Nanobody mutations against a Bradyrhizobium winged helix protein

The target was a winged helix-turn-helix domain-containing protein from Bradyrhizobium, possibly a single domain of it. The site spanned strands and loops where hydrophobic side chains lay among arginines.

Target sequence: MLRRPRLLAPSVLSLGNVELHLGSNEAVVADTKILLRRREALILGALLMRRDRVITRAALIEEIYGFDDEIESNTLEAQVSRLRKKLLELGGDVEIRSMRGIGYILRLAPPR

Starting nanobody: QVQLQESGGGLVQAGGSLRLSCVASGRTDGIEYNVWFRQAPGKERKFVAAIFRSNTYYAESVKGRFTISRDNAKNTVHLQMNSLKPEDTAVYYCHSEDWETYPEYWGKGTQVTVSS

Modelled complex:
């Protein structure tokens, strides 16, 4: 008998033309499939799960870095900046907005 | 454009309470993110509390003592400050951001002084 997981955490997260396939680090951005680096996928997943809520810097650090990880010269801000650029270059219709004082949120990009 | 005006500051004894208000005027219909910052003399401006839609966020130093709220009908954000300490002495600034078009707005600040 196959055990079915509950649908409290779907296997694909999406907003706009961006999808993240949980467990594989594969994303689809404007019909282009890419393999994200592990921390990029963790950041994108954290943002997609909270599409209506700001995730704080502290919470995001906890989700992408383990207890024993050193926080390297590549800070959270640098990782977010790289992901932001990748989404833009691939034609994603979302943006990662910095929320002054607290953290980040993922939203549909405003019309250009 | 949006103008922000703080009120409710003043002198209070330690352990007391104050309620700050920030009234927004102008084109406020895109304002969904509201923040209180504070700046003590000779120090950098620091985050105190924020409200985004229905969610609230607090600096660790004020958690449990301060409560941020918003009255959308009056375009007003409040900061209820209880159990005040001398360390809370600062100019408190209201900050808002237009969610759709990105402009940031700041009030001129209101002084809070907590005496021992």

Numbering runs sequentially along each chain, not by an antibody scheme, and all mutations were in the nanobody. Every structure and outcome here was computed, and none was checked by experiment.

The starting design served as the current lead. The first mutant changed tyrosine 33 to glutamine and glutamate 97 to valine. Tyr33, in CDR1, had packed against target Met99 and Ile102 and hydrogen-bonded to the backbone of target Arg100. Glu97, in CDR3, had formed a salt bridge with target Arg97. The mutant underperformed in silico and had no reliable pose. Losing either the ring or the charge could have been responsible.

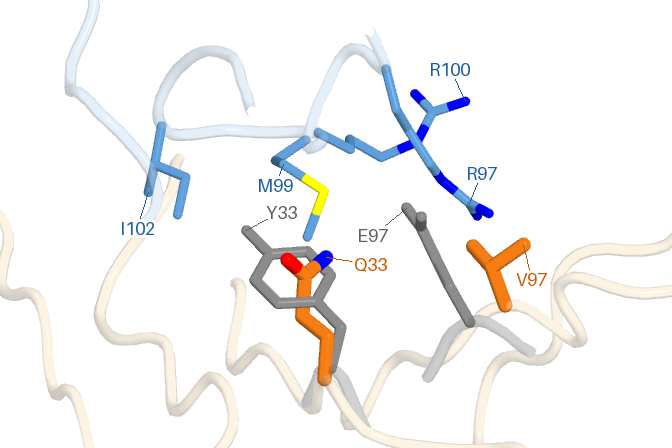
Tyrosine 33 to glutamine and glutamate 97 to valine are overlaid on the earlier pose near target Arg97, Met99 and Arg100, with old side chains gray, new ones orange and target residues blue. Throughout, dashed lines are the polar contacts of just the one model drawn; only those that persist from model to model count as bonds in the text.

Next, tyrosine 33 to glycine was paired with phenylalanine 52 to tyrosine. Phe52, in CDR2, had rested on target Val54, Met99 and Ile105, sharing Met99 with Tyr33. This pair also underperformed, leaving the pose uncertain. Glycine has no side chain, so it may have left a hydrophobic surface uncovered.

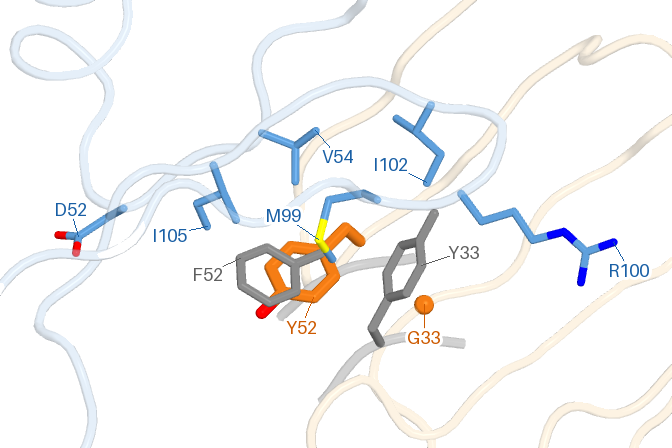
Tyrosine 33 to glycine and phenylalanine 52 to tyrosine appear with target Val54, Met99 and Ile102.

Another mutant combined phenylalanine 52 to asparagine, arginine 53 to asparagine and histidine 95 to aspartate. Beside the hydrophobic contacts of Phe52, nanobody Arg53 had grazed target Asp52, while His95 in CDR3 had leaned on target Arg100. It underperformed, and no dependable pose emerged. Small, polar asparagine was probably a poor substitute for a ring against nonpolar residues.

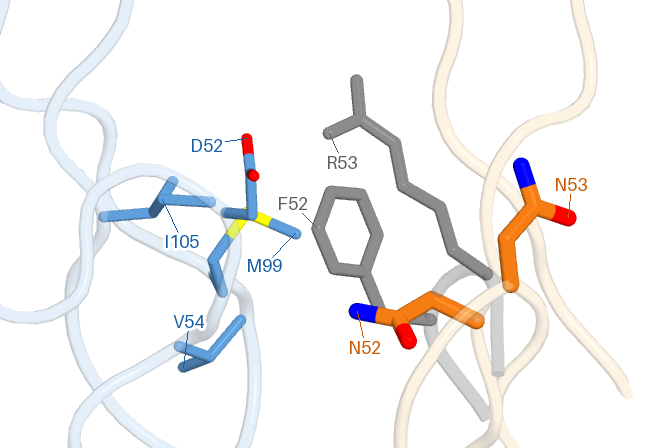
Phenylalanine 52 to asparagine and arginine 53 to asparagine are overlaid on the earlier pose by target Asp52, Val54 and Met99.

Tyrosine 33 to valine and glutamate 97 to tryptophan replaced the ring on target Met99 and the acid facing target Arg97. The computed result was underperformance, without a trustworthy pose. Valine has little reach and tryptophan cannot form a salt bridge, so both were suspects.

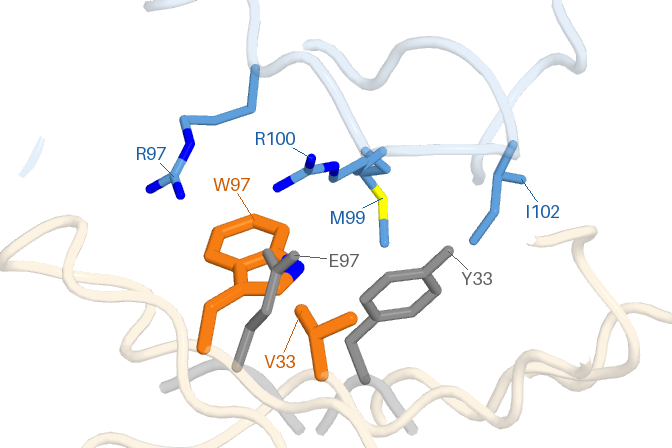
Tyrosine 33 to valine and glutamate 97 to tryptophan are drawn with target Arg97, Met99 and Ile102.

Within CDR2, phenylalanine 52 to methionine accompanied tyrosine 57 to arginine. Both rings had touched target Val54, and Tyr57 also met target Thr56 and Ile102. The mutant underperformed and could not be placed with confidence. Flexible chains, one positively charged, perhaps suited this largely nonpolar patch less than rings did.

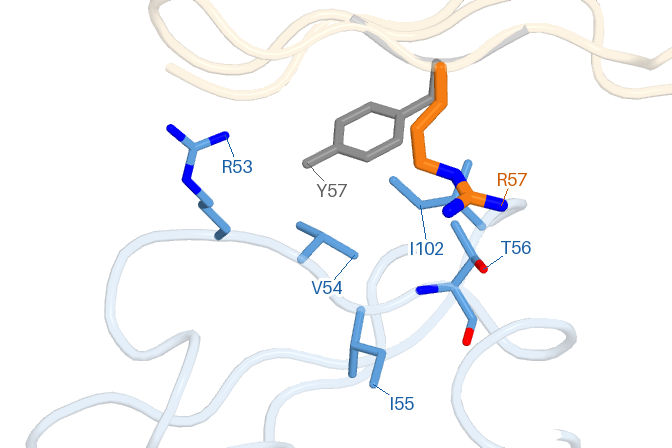
Tyrosine 57 to arginine is overlaid on the earlier pose near target Val54, Thr56 and Ile102.

Tyrosine 33 to arginine came with aspartate 98 to glutamine. Tyr33 had bonded to target Arg100, and Asp98 in CDR3 had made a backbone hydrogen bond with target Arg97. The current lead outperformed this mutant, whose pose was unresolved. Both mutations made the nanobody more positive, plausibly a drawback near arginines.

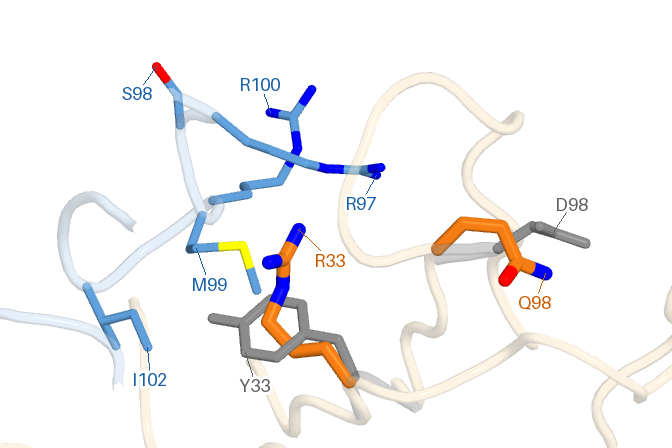
Tyrosine 33 to arginine and aspartate 98 to glutamine are overlaid on the earlier pose by target Arg97, Met99 and Arg100.

Valine 35 to leucine, histidine 95 to leucine and tryptophan 99 to arginine followed. Val35 in CDR1 had brushed target Arg100, where His95 packed. Trp99 in CDR3 had lain against target Arg97, Met99, Ile105 and Arg107, with backbone hydrogen bonds to both arginines. The trio underperformed and yielded no credible pose. Putting a positive charge between arginines was a likely cost, though it was never tested alone.

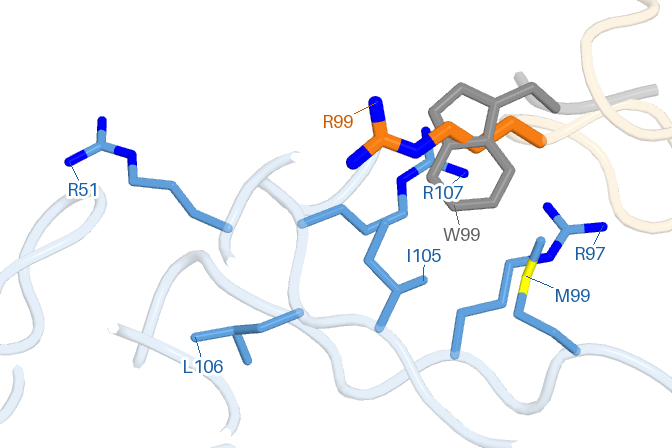
Tryptophan 99 to arginine is overlaid on the earlier pose among target Arg97, Met99, Ile105 and Arg107.

Tyrosine 33 to phenylalanine and aspartate 98 to glutamate altered the residues hydrogen-bonded to target Arg100 and Arg97, respectively. Conservative as they were, they underperformed, with no firm pose. Phenylalanine lacks the tyrosine hydroxyl, suggesting that the bond to the target backbone mattered.

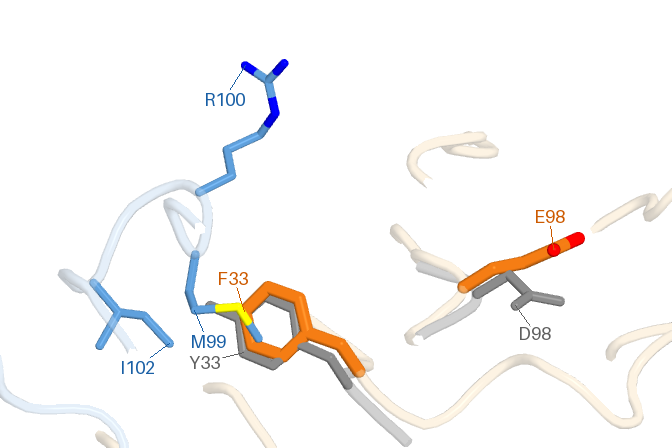
Tyrosine 33 to phenylalanine and aspartate 98 to glutamate are shown with target Met99, Arg100 and Ile102.

In CDR1, tyrosine 33 to histidine joined valine 35 to isoleucine, both at positions touching target Arg100. Again the mutant underperformed and its placement was doubtful. Histidine can hydrogen-bond, but may have been too short to stand in for tyrosine.

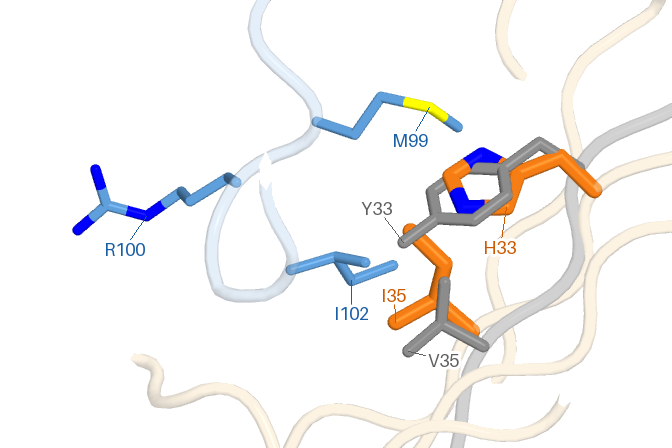
Tyrosine 33 to histidine and valine 35 to isoleucine appear near target Met99, Arg100 and Ile102.

Tyrosine 33 to tryptophan, also with valine 35 to isoleucine, changed the same neighbors of target Arg100. It too underperformed without a convincing pose. Tryptophan might have been the wrong shape, although the shared isoleucine could explain both results.

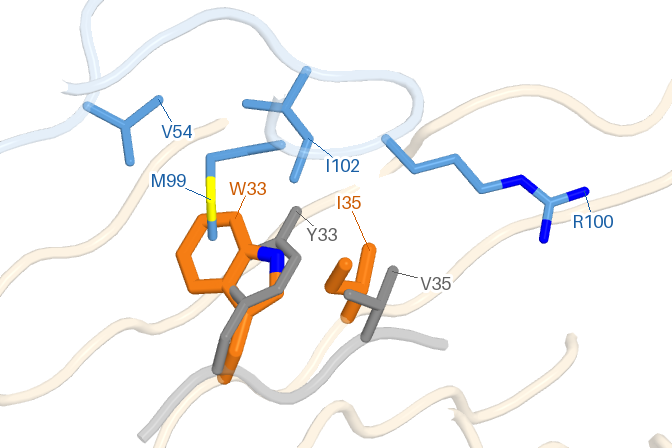
Tyrosine 33 to tryptophan and valine 35 to isoleucine are drawn with target Met99, Arg100 and Ile102.

The next mutant carried asparagine 55 to threonine and glutamate 100 to valine. Asn55 in CDR2 had no lasting target contact, and Glu100 in CDR3 had only skimmed target Arg107 and Pro110. It outperformed the starting design in silico and became the current lead. Thr55 still lacked steady contact, while Val100 lightly touched the same residues plus target Arg97. These contacts did not explain the gain.

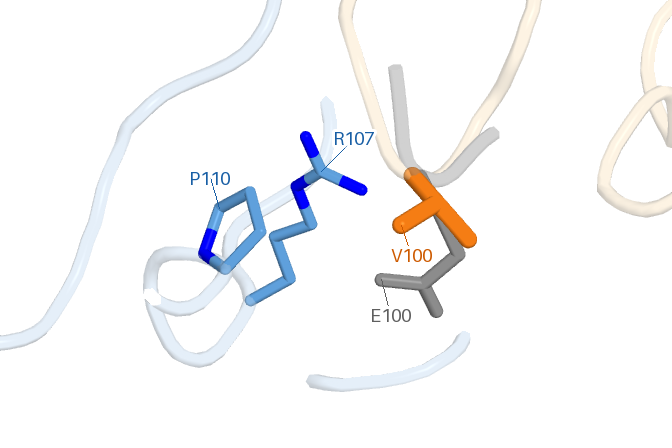
Glutamate 100 to valine is shown beside target Arg107 and Pro110.

Onto that design went tyrosine 57 to phenylalanine, histidine 95 to tyrosine and tyrosine 102 to lysine. Tyr57 had packed on target Thr56 and Ile102, and His95 on target Arg100. Tyr102 in CDR3 had hydrogen-bonded to target Glu95 and rested against it, Arg97 and Pro110. The combination outperformed the current lead and replaced it. Phe57 additionally reached target Val54, and Tyr95 stayed on target Arg100. Lys102 formed a salt bridge with target Glu95 and packed on Arg97, despite the like charge of target Arg107 nearby. The new charge pair or better ring packing may have helped, but their effects were inseparable.

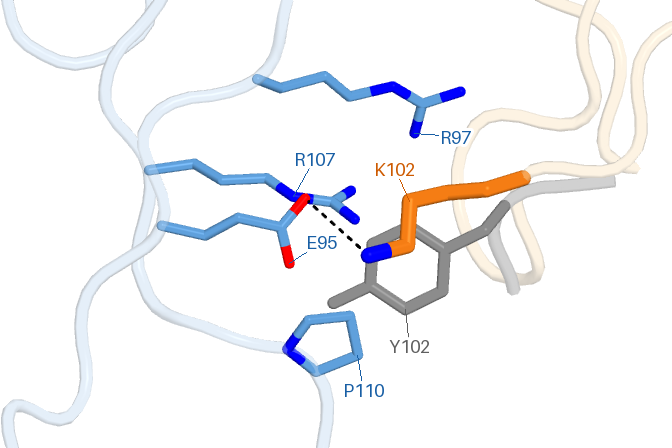
Tyrosine 102 to lysine appears with target Glu95, Arg97, Arg107 and Pro110.

Tyrosine 33 to glutamine was then combined with tryptophan 99 to tyrosine. The original rings had both covered target Met99, with Trp99 extending to target Arg97, Ile105 and Arg107. This mutant underperformed by a wide margin and had no reliable pose. Disturbing both rings at once probably undermined the hydrophobic center of the interface.

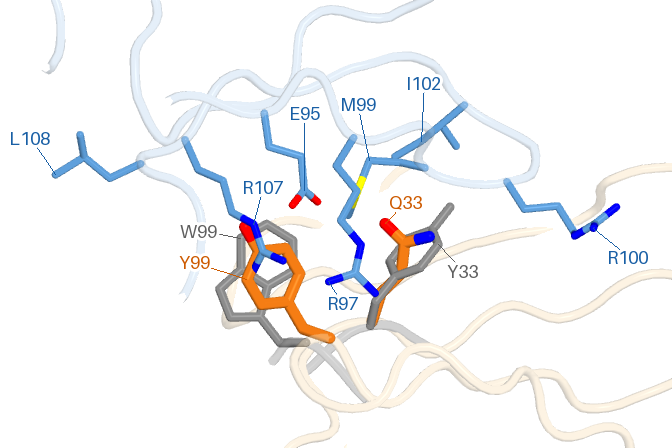
Tyrosine 33 to glutamine and tryptophan 99 to tyrosine are overlaid on the earlier pose around target Arg97, Met99 and Arg107.

Phenylalanine 52 to tyrosine and tryptophan 99 to phenylalanine changed rings that had shared target Met99 and Ile105. The pair underperformed in silico. Tyr52 kept its packing and added a hydrogen bond to target Arg107, which also gained a salt bridge from nanobody Glu32 and a like-charged neighbor in nanobody Arg53. Phe99 lost target Ile105 and the backbone bonds to target Arg97 and Arg107, and Asp98 lost its backbone bond too. The smaller ring may have seated CDR3 less well.

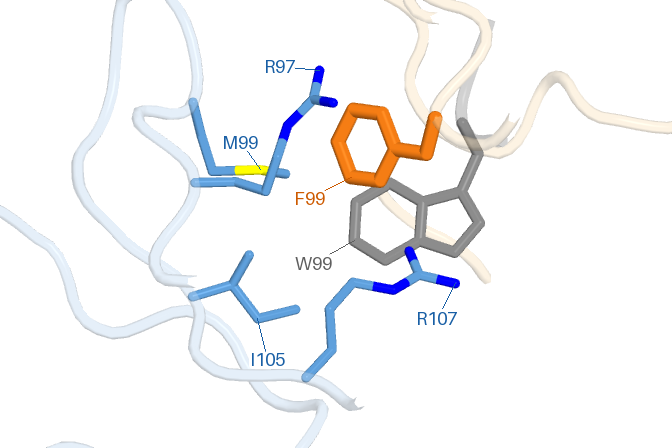
Tryptophan 99 to phenylalanine is drawn among target Arg97, Met99, Ile105 and Arg107.

Aspartate 29 to serine was tried with aspartate 98 to glutamate. Asp29 in CDR1 had no steady target contact, whereas Asp98 had its backbone bond to target Arg97. By outperforming the current lead, this mutant took its place. Glu98 kept the bond and Ser29 still made no steady contact, leaving the gain unexplained. Glutamate was evidently tolerated here, which cast further suspicion on Phe33 in their earlier pairing.

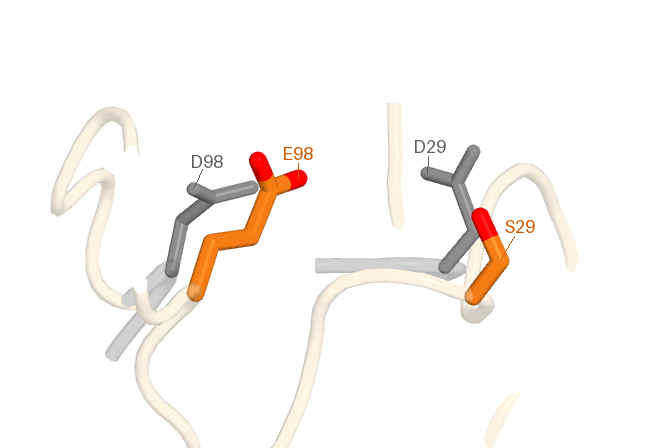
Aspartate 29 to serine and aspartate 98 to glutamate are shown, with no target residue close enough to draw.

In CDR3, glutamate 97 to aspartate was paired with proline 103 to lysine. Glu97 had held the salt bridge to target Arg97, and Pro103 had no persistent target contact. The mutant outperformed the current lead and was kept. Asp97 preserved the bridge, while Lys103 found no steady partner. Val100 gained a backbone bond to target Arg107 and packing on Pro110, and framework Trp106 regained target Arg100. Tyr95 lost a hydrogen bond to target Arg100, and Trp99 its backbone bond to target Arg97. A shorter acid or the removal of rigid proline may have let the loop settle differently.

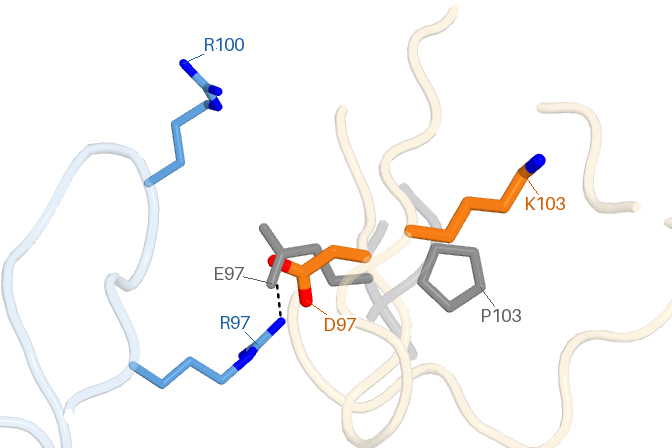
Glutamate 97 to aspartate and proline 103 to lysine appear near target Arg97 and Arg100.

That mutant was the best overall, far outperforming the start in silico with a confidently predicted interface. It carried Ser29, Thr55, Phe57, Tyr95, Asp97, Glu98, Val100, Lys102 and Lys103.

Final nanobody: QVQLQESGGGLVQAGGSLRLSCVASGRTSGIEYNVWFRQAPGKERKFVAAIFRSTTFYAESVKGRFTISRDNAKNTVHLQMNSLKPEDTAVYYCYSDEWVTKKEYWGKGTQVTVSS

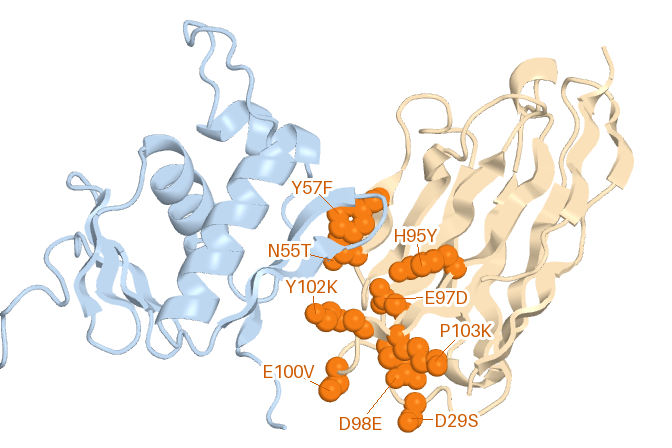
The final complex shows the target in pale blue, the nanobody in pale orange and the side chains that differ from the start as orange spheres.

Overall, the predictions favored aromatic cover for target Val54, Met99, Ile102 and Ile105, supplied by nanobody Tyr33, Phe52, Phe57, Trp99 and framework Phe47. Target Arg100 was enclosed by nanobody Tyr33, Phe37, Tyr95 and Trp106, with a salt bridge from Glu104. The favored design also placed an acid at 97 against target Arg97, a lysine at 102 against target Glu95, and the backbone of residues 98 to 100 along target Arg97 and Arg107. The predictions argued against replacing Tyr33, Phe52 or Trp99, removing the acid at 97, or putting arginine on the hydrophobic patch. Since mutations always came in groups, each of these preferences remained an inference.